Mutating a minibinder against a Sphingomicrobium TonB family protein

The target was a TonB family protein from Sphingomicrobium, or possibly one domain of it. Its site consisted of an exposed strand, a nearby loop and the end of a helix, with hydrophobic side chains gathered between them. The binder was a 64-residue miniprotein.

Target sequence: MTIANLLLLLTAVQAQPPAPEAVNRTMEFIAARPEEAMVLGHYGRLTVRSRIAEGGQLNDLRVAKSSGSDLLDAATLADLEGGSVRGSEVGDIVDIEVDYLPFDQDNIREYSCRQATRDLTWWQSLSDQNTPRNSSIYRMLSGLLLIGTIDHGSPQKQAARYKAFGAHFATSIERCRARPDASFLTTAVTAD

Starting binder: MRVIGIKLASGQALFYEVDDNGNVVFDPEDEDELRAVIEALEKRFGVEFEYDPEEKIIRPKAPQ

A model of the two together, with the target as the first chain:
Amino acid sequence: MTIANLLLLLTAVQAQPPAPEAVNRTMEFIAARPEEAMVLGHYGRLTVRSRIAEGGQLNDLRVAKSSGSDLLDAATLADLEGGSVRGSEVGDIVDIEVDYLPFDQDNIREYSCRQATRDLTWWQSLSDQNTPRNSSIYRMLSGLLLIGTIDHGSPQKQAARYKAFGAHFATSIERCRARPDASFLTTAVTAD
Amino acid sequence: MRVIGIKLASGQALFYEVDDNGNVVFDPEDEDELRAVIEALEKRFGVEFEYDPEEKIIRPKAPQ
Repeated sequence: MTIANLLLLLTAVQAQPPAPEAVNRTMEFIAARPEEAMVLGHYGRLTVRSRIAEGGQLNDLRVAKSSGSDLLDAATLADLEGGSVRGSEVGDIVDIEVDYLPFDQDNIREYSCRQATRDLTWWQSLSDQNTPRNSSIYRMLSGLLLIGTIDHGSPQKQAARYKAFGAHFATSIERCRARPDASFLTTAVTAD
Repeated sequence: MRVIGIKLASGQALFYEVDDNGNVVFDPEDEDELRAVIEALEKRFGVEFEYDPEEKIIRPKAPQ
């Protein structure tokens, strides 16, 4: 067996099974819910895994962690098809996190009780451990009330709204069911 | 340093670095690319953005 044949054997062994994937970088992809997902109340977070190819191209796109929605998972894979990353190294394995938010900063005041009801119902359908209080809807509204980006009132008024929101969130959901076209934000921060 | 992607009007998903101050680190290939990225950021976030060619960053314009 010649030296060249030994080198070919070593190369074949090294190329045989790929090493378990070690994620080199986590990235974020900013996307808004498609209308079909809004109608169904689908929202949430998923992770797509990819290998970086020449020119920073995203190759071998696959869902590493599902959102719980086949619709959102498929829409994300379609959106990422043909995408690229500046400054990446060829061969890197990346995780791309996508969070389909129930609402964004531009339309939070228009986030209806109807939509909130759909979204919270779906959230709770995913697991017996899911409650309205542990939803991203609660966390996002709570955080925005805390930093005051929703209301430009006095610090005293802001603190009162934050306290009322935390104390009455479950009751606010029930009030929302009676008023589907009302703003969820307004309903949630108002004691009555 | 974070890496954040957005979908451009063309339909292409592009990923950029974001520094610790929240600025998009960006060296455009031409003015058309710069305009496309700024338009996507403005549409997504609902605020105006500006490009600083000396620092090669895109940042939100100062709020009121």

All structures and outcomes here were computed from predicted models of the interface, and none was measured.

At the start, the binder's first strand paired with the target's strand at Glu28 and Ile30, while its second strand hydrogen-bonded to the target's loop at Ser84 and Arg86. Salt bridges joined binder Arg2, Lys7 and Glu33 to target Glu28, Asp79 and Arg86, respectively. Every mutation was made in the binder, on the baseline, meaning the best design up to that point.

The first variant combined Phe15 to Leu, Glu29 to Lys and Arg44 to Tyr. Phe15, on the second strand, sat in a pocket formed by target Met27, Phe29, Leu58, Leu80, Val85 and Ile96. Glu29 grazed target Arg86 from a loop, and helical Arg44 lay against target Ile30 and Ala31. The variant ranked far worse, with no reliable placement on the target. An underfilled pocket was a plausible cause, though the mutations could not be separated here.

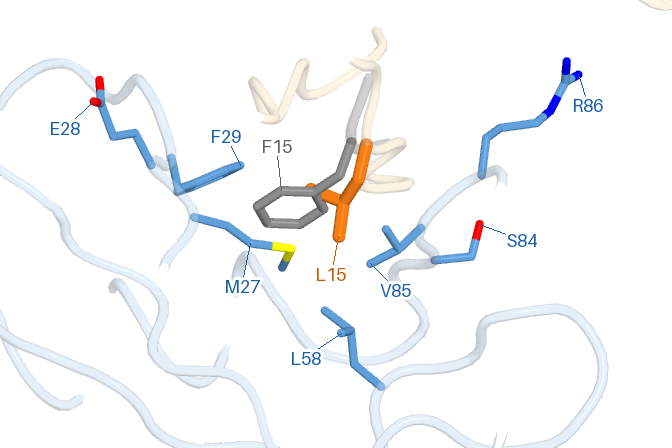
Phe15 to Leu, overlaid on the baseline pose near target Met27, Phe29 and Val85, with the old side chain gray, the new one orange and target residues blue. Dashes in these pictures mark polar contacts in a single prediction; the text goes by what most predictions agree on, which may be fewer bonds.

Gly5 to Ala came with Lys56 to Gly. Gly5 made the first strand's backbone hydrogen bonds to target Glu28 and Ile30, whereas Lys56 had no lasting contact. Predicted affinity decreased sharply, and the binding mode became uncertain. A methyl group might have crowded the strand pairing, or the new glycine might have loosened a strand of the binder's own fold.

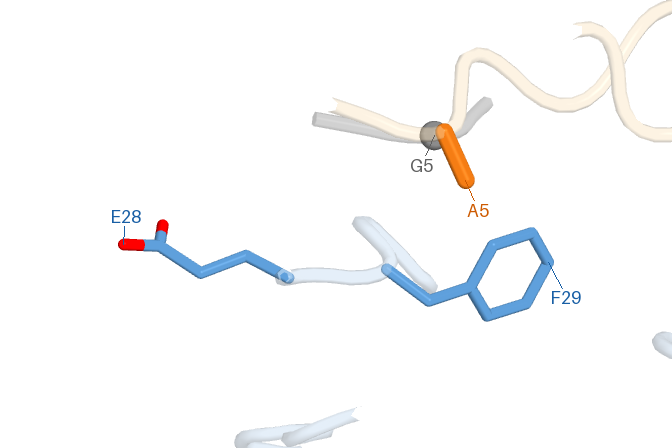
Gly5 to Ala, overlaid on the baseline pose beside target Glu28 and Phe29.

Next, Ile4, Lys7 and Phe15 each went to Tyr. Ile4 had rested on target Ile30, Lys7 had lain against target Phe29 while pairing with Asp79, and Phe15 had filled the pocket. This ranked far worse and gave no trustworthy complex. Tyrosine could not keep the salt bridge, and at position 15 it would have brought a hydroxyl into nonpolar surroundings.

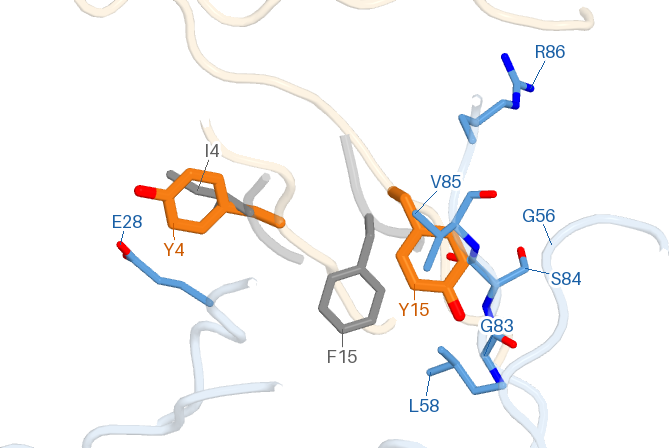
Phe15 to Tyr and Ile4 to Tyr, overlaid on the baseline pose with target Glu28, Leu58 and Val85.

Another variant joined Ile4 to Tyr, Lys7 to Glu and Gly46 to Arg, altering the contacts with target Ile30 and Asp79 and a loop position without steady target contact. It too ranked far worse, without a dependable pose. Glu7 would have faced the like-charged Asp79, although the other mutations may have contributed.

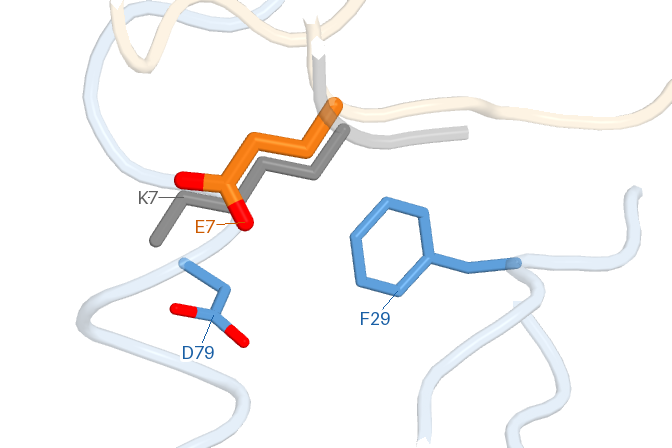
Lys7 to Glu, overlaid on the baseline pose near target Phe29 and Asp79.

Phe15 to Leu was then tried alone, replacing the ring in the hydrophobic pocket. Predicted affinity decreased steeply, and the model could no longer place the binder with confidence. This mutation was therefore sufficient to undo the predicted interface. Leucine is also hydrophobic, so the pocket probably depended on the size and flat shape of the ring.

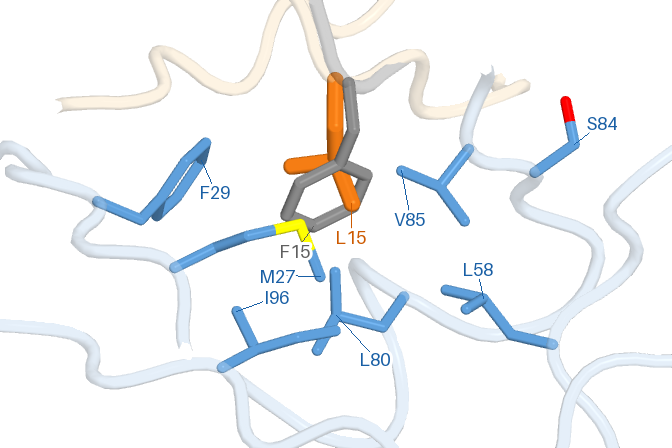
Phe15 to Leu among target Met27, Phe29, Leu58, Leu80, Val85 and Ile96.

Val3 to Thr, Gln12 to Lys and Glu29 to Lys followed. Val3, on the first strand, leaned on target Arg25 and Met27 and paired through its backbone with Glu28. Gln12 brushed target Gly82 and Ser84, and Glu29 brushed Arg86. The variant ranked better and became the baseline. Thr3 kept the Met27 contact and the pairing and added a hydrogen bond to Arg25, while neither lysine made a firm contact. Elsewhere, binder Glu17 formed a salt bridge with target Arg25, and binder Phe26 settled against Arg86. Threonine, shaped like valine but polar, may have suited this partly charged edge, but no mutation could be credited individually.

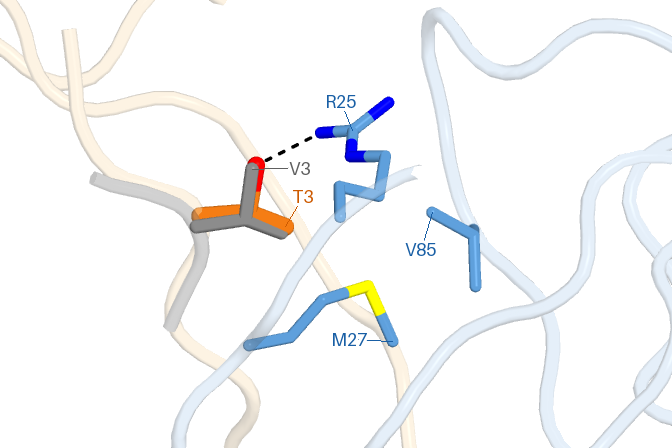
Val3 to Thr beside target Arg25, Met27 and Val85.

Gly5 to Ala was then paired with Phe15 to Met, changing both the strand pairing and the pocket residue. The result ranked far worse, with no credible docking. Flexible methionine may have been a poor substitute for the ring, but Ala5 had also appeared in an earlier variant that lost its pose.

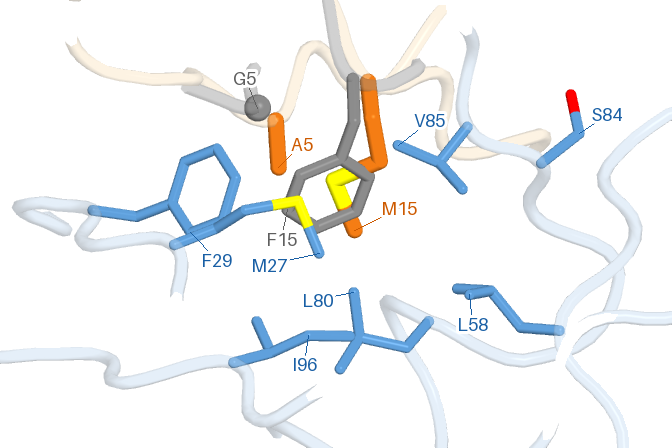
Phe15 to Met and Gly5 to Ala, with target Met27, Phe29, Leu58 and Leu80.

Leu14 to Tyr enlarged a second-strand residue that only skimmed target Ser84 and Arg86. Predicted affinity decreased. Tyr14 gained a hydrogen bond to Arg86, but that arginine lost its backbone bond with binder Phe15 and its packing with binder Phe26. The new bond apparently came at the expense of more useful contacts.

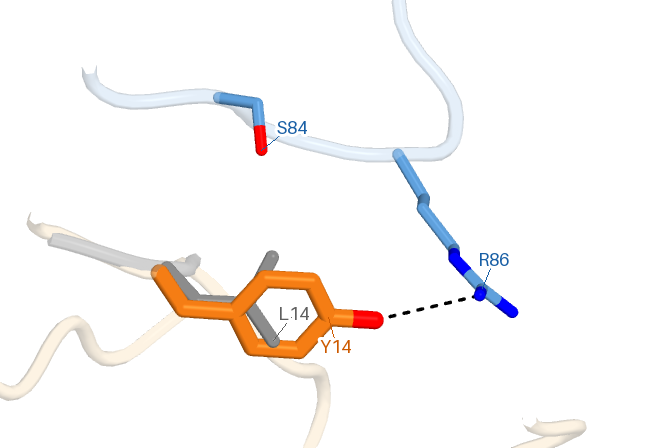
Leu14 to Tyr next to target Ser84 and Arg86.

Asp27 to Trp changed a binder loop residue whose backbone hydrogen-bonded to target Arg86. This ranked worse. The tryptophan hardly reached Arg86, and both the hydrogen bond and the packing by binder Phe26 disappeared. The bulky ring may have reshaped the loop, and it also removed a negative charge near the arginine.

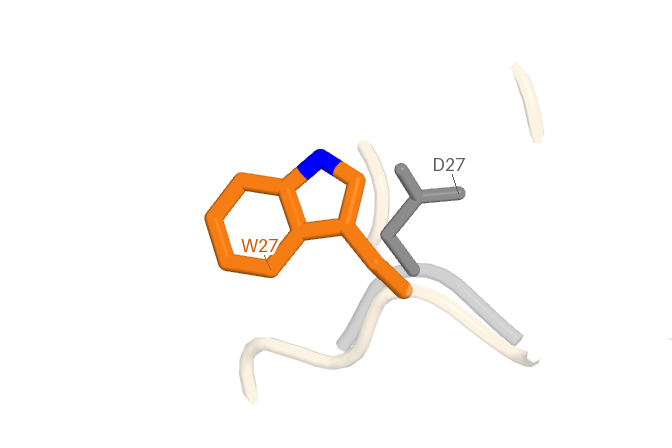
Asp27 to Trp, with no target residue near enough to be drawn.

In the same loop, Phe26 to Leu trimmed the side chain lying against target Arg86. Predicted affinity increased, and the mutation was carried forward. Leu26 still packed against the arginine, while binder Glu17 lost its salt bridge to target Arg25. The smaller residue may have fitted more comfortably, but the contacts did not explain the gain.

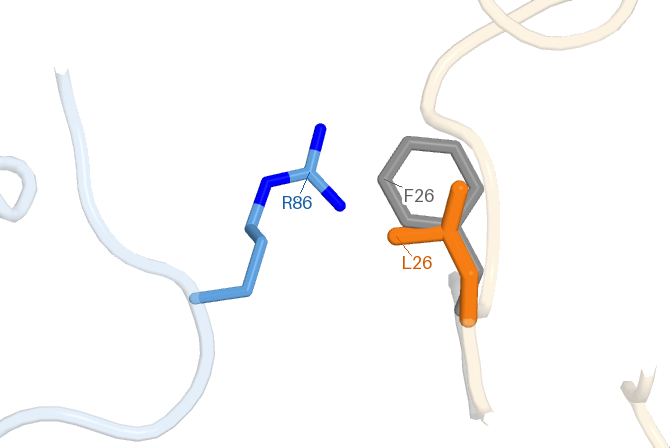
Phe26 to Leu against target Arg86.

Lys12 to Ile was combined with Lys29 to Arg. Lys12 lightly touched target Gly82, and Lys29 by now lay against target Arg86 despite their like charges. The pair ranked worse. Arg29 stayed near that positive charge without packing, and binder Leu26 and Ile4 lost their contacts with target Arg86 and Ile30. Binder Lys43 gained a salt bridge to target Asp104, and binder Arg44 reached target Asp99 and Leu101. The binder had perhaps shifted toward contacts that did not repay the losses.

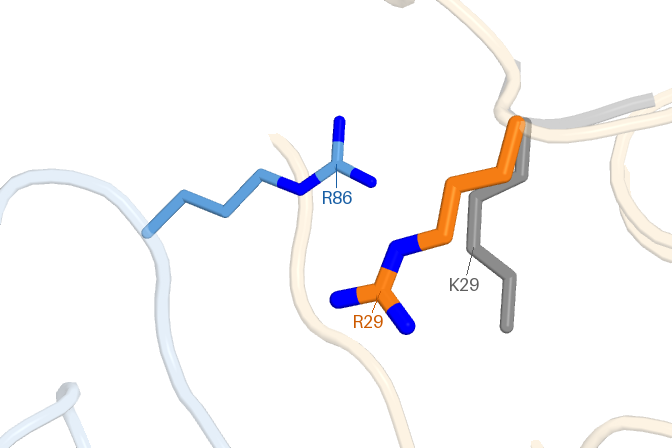
Lys29 to Arg near target Arg86, with the previous binder overlaid on the new pose.

Glu17 to Leu, Glu33 to Asp and Arg44 to His came next. Glu17 had only glancing contact with target Arg25 and Gly87, helical Glu33 formed the salt bridge to target Arg86, and Arg44 rested on target Ile30. Predicted affinity decreased greatly. Leu17 still grazed Arg25 and His44 still met Ile30, but Asp33 lost steady contact with the target. Aspartate was probably too short for the bridge, though this mutation was not tested alone.

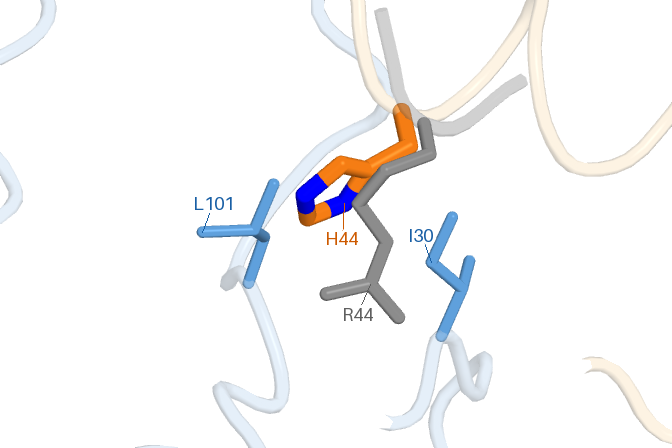
Arg44 to His near target Ile30 and Leu101, with the previous binder overlaid on the new pose.

Ile6 to Tyr, Lys7 to Val and Asp27 to Pro altered a light contact with target Phe29 and Ile30, the salt bridge to target Asp79 and the backbone bond to target Arg86. The variant ranked far worse and had no well-defined pose. Valine removed the charge and proline constrained the loop, and either could have mattered, as could the larger ring at position 6.

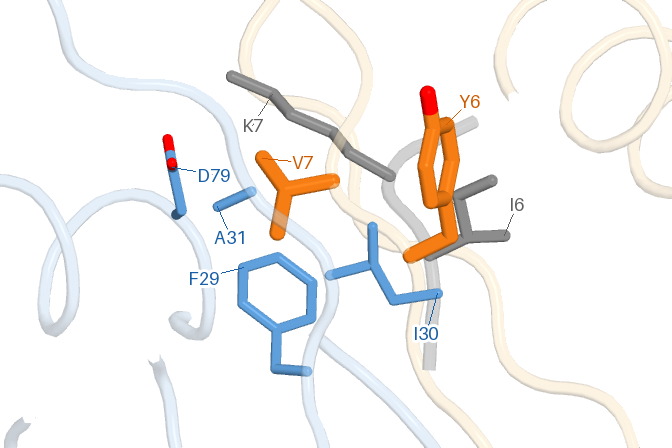
Lys7 to Val and Ile6 to Tyr, overlaid on the baseline pose near target Phe29, Ile30 and Asp79.

Tyr16 to Phe accompanied Arg44 to Gln. Tyr16, on the second strand, had no persistent target contact, and Arg44 lay on target Ile30. This ranked better, and both mutations entered the baseline. Phe16 likewise made no steady contact and Gln44 kept the packing, so the contacts offered no explanation. A neutral residue beside Ile30 or a better-packed binder might have helped.

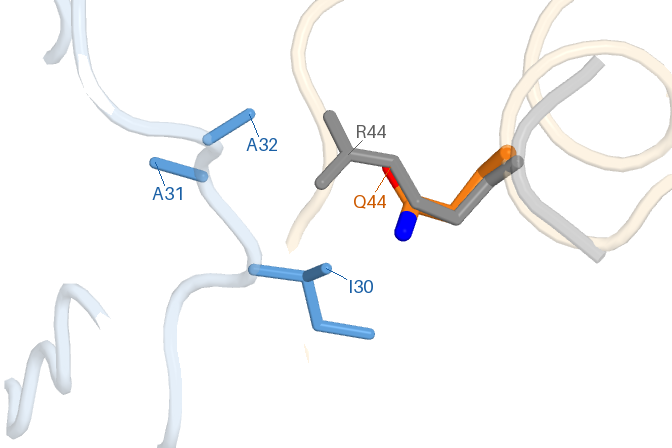
Arg44 to Gln beside target Ile30, Ala31 and Ala32.

Leu14 to Phe and Phe15 to Tyr changed the residue skimming target Ser84 and Arg86 and its neighbor in the pocket. A large decrease in predicted affinity followed, with no convincing pose. Burying a hydroxyl was again a likely cost, but a ring at position 14 had already been unfavorable by itself.

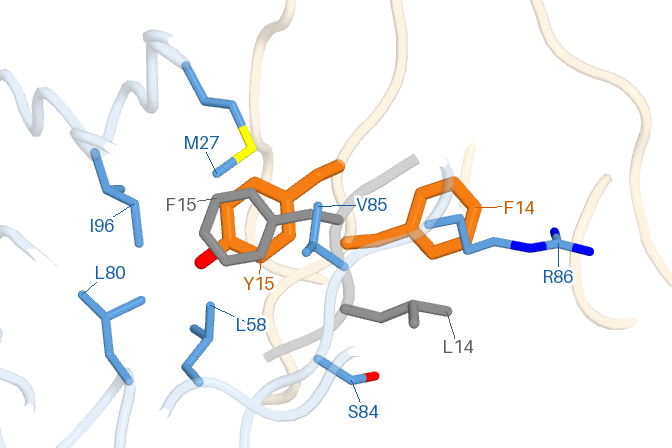
Phe15 to Tyr and Leu14 to Phe, with target Met27, Leu58, Leu80 and Arg86.

Gln44 to Met made the helix residue on target Ile30 more hydrophobic. The ranking was essentially unchanged, so glutamine stayed. Met44 packed on Ile30 while binder Ile6 lost its contact there, suggesting that one contact had been traded against another.

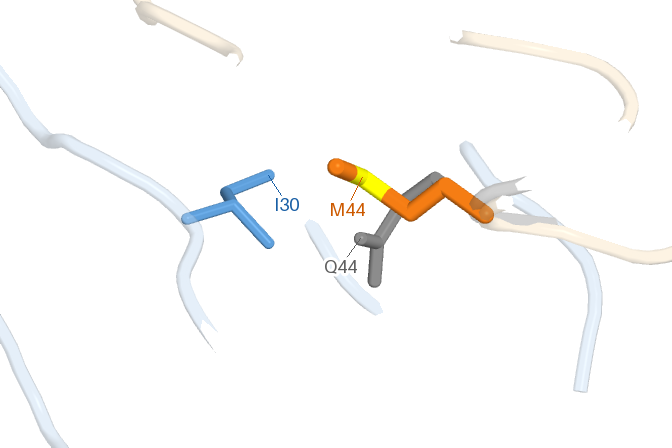
Gln44 to Met at target Ile30, with the previous binder overlaid on the new pose.

Thr3 to Asp, Ile6 to Phe and Asp27 to Phe replaced residues touching target Met27 and Glu28, Ile30, and Arg86, respectively. This ranked far worse, leaving the binder's position unresolved. Aspartate is a poor strand former and would have sat near target Glu28, while Phe27 echoed the earlier bulky substitution in the loop.

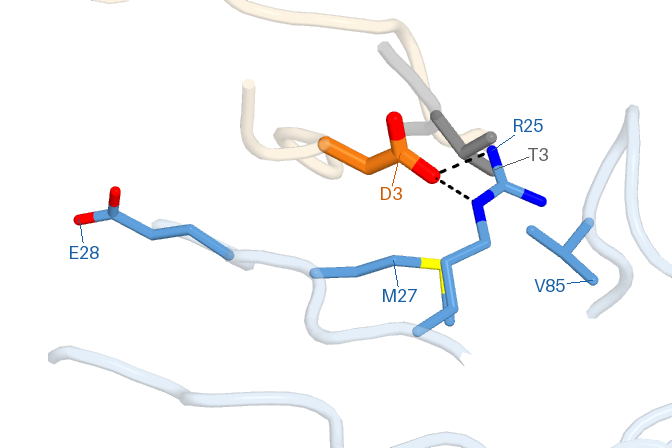
Thr3 to Asp near target Arg25, Met27, Glu28 and Val85.

Arg2 to Phe, Ile4 to Val and Ile6 to Gln all fell on the first strand. Arg2 formed the salt bridge with target Glu28, Ile4 grazed Glu28 and Ile30, and Ile6 packed on Ile30. Predicted affinity decreased. Val4 and Gln6 both lay against Ile30, but Phe2 made no stable contact and binder Gln44 came off Ile30. The missing salt bridge was a reasonable suspect, though not an isolated one.

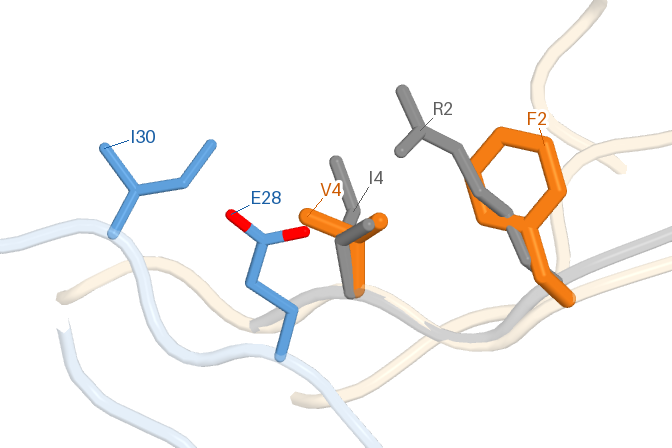
Ile4 to Val and Arg2 to Phe beside target Glu28 and Ile30.

The best design overall carried Val3 to Thr, Gln12 to Lys, Tyr16 to Phe, Phe26 to Leu, Glu29 to Lys and Arg44 to Gln. It ranked far better than the start and had a confidently predicted interface, although the hydrogen bond from Thr3 to target Arg25 had not persisted.

Final binder: MRTIGIKLASGKALFFEVDDNGNVVLDPKDEDELRAVIEALEKQFGVEFEYDPEEKIIRPKAPQ

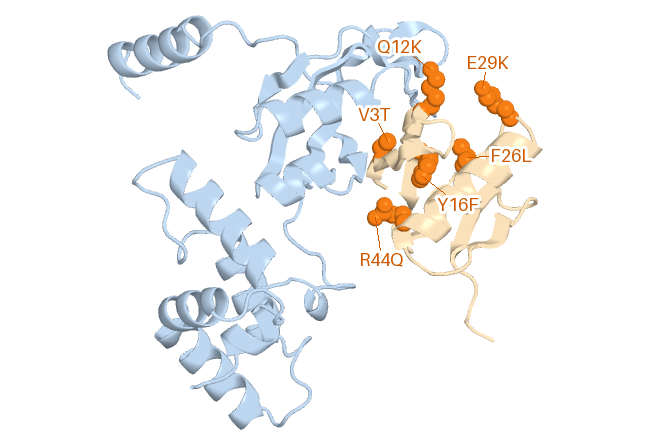
The final complex, with the target pale blue, the binder pale orange and side chains differing from the start shown as orange spheres.

The predictions favored, above all, Phe at binder position 15, filling the target's hydrophobic pocket, with Ala13 nearby on target Phe29 and Leu80. They favored intact backbone pairing on both sides, through Thr3 and Gly5 to target Glu28 and Ile30, and through Ala13 and Phe15 to target Ser84 and Arg86. Long charged side chains at binder Arg2, Lys7 and Glu33 matched target Glu28, Asp79 and Arg86, although the evidence for these, as for Gly5, came only from combined mutations. Around target Arg86, the models preferred binder Leu14, Leu26 and Asp27 to the aromatic alternatives tried, while position 44 accepted Gln or Met against target Ile30. They argued against shrinking the pocket residue or crowding Arg86, and more tentatively against a hydroxyl in the pocket, added bulk in the first strand, or shortening or removing the charged side chains that formed those salt bridges.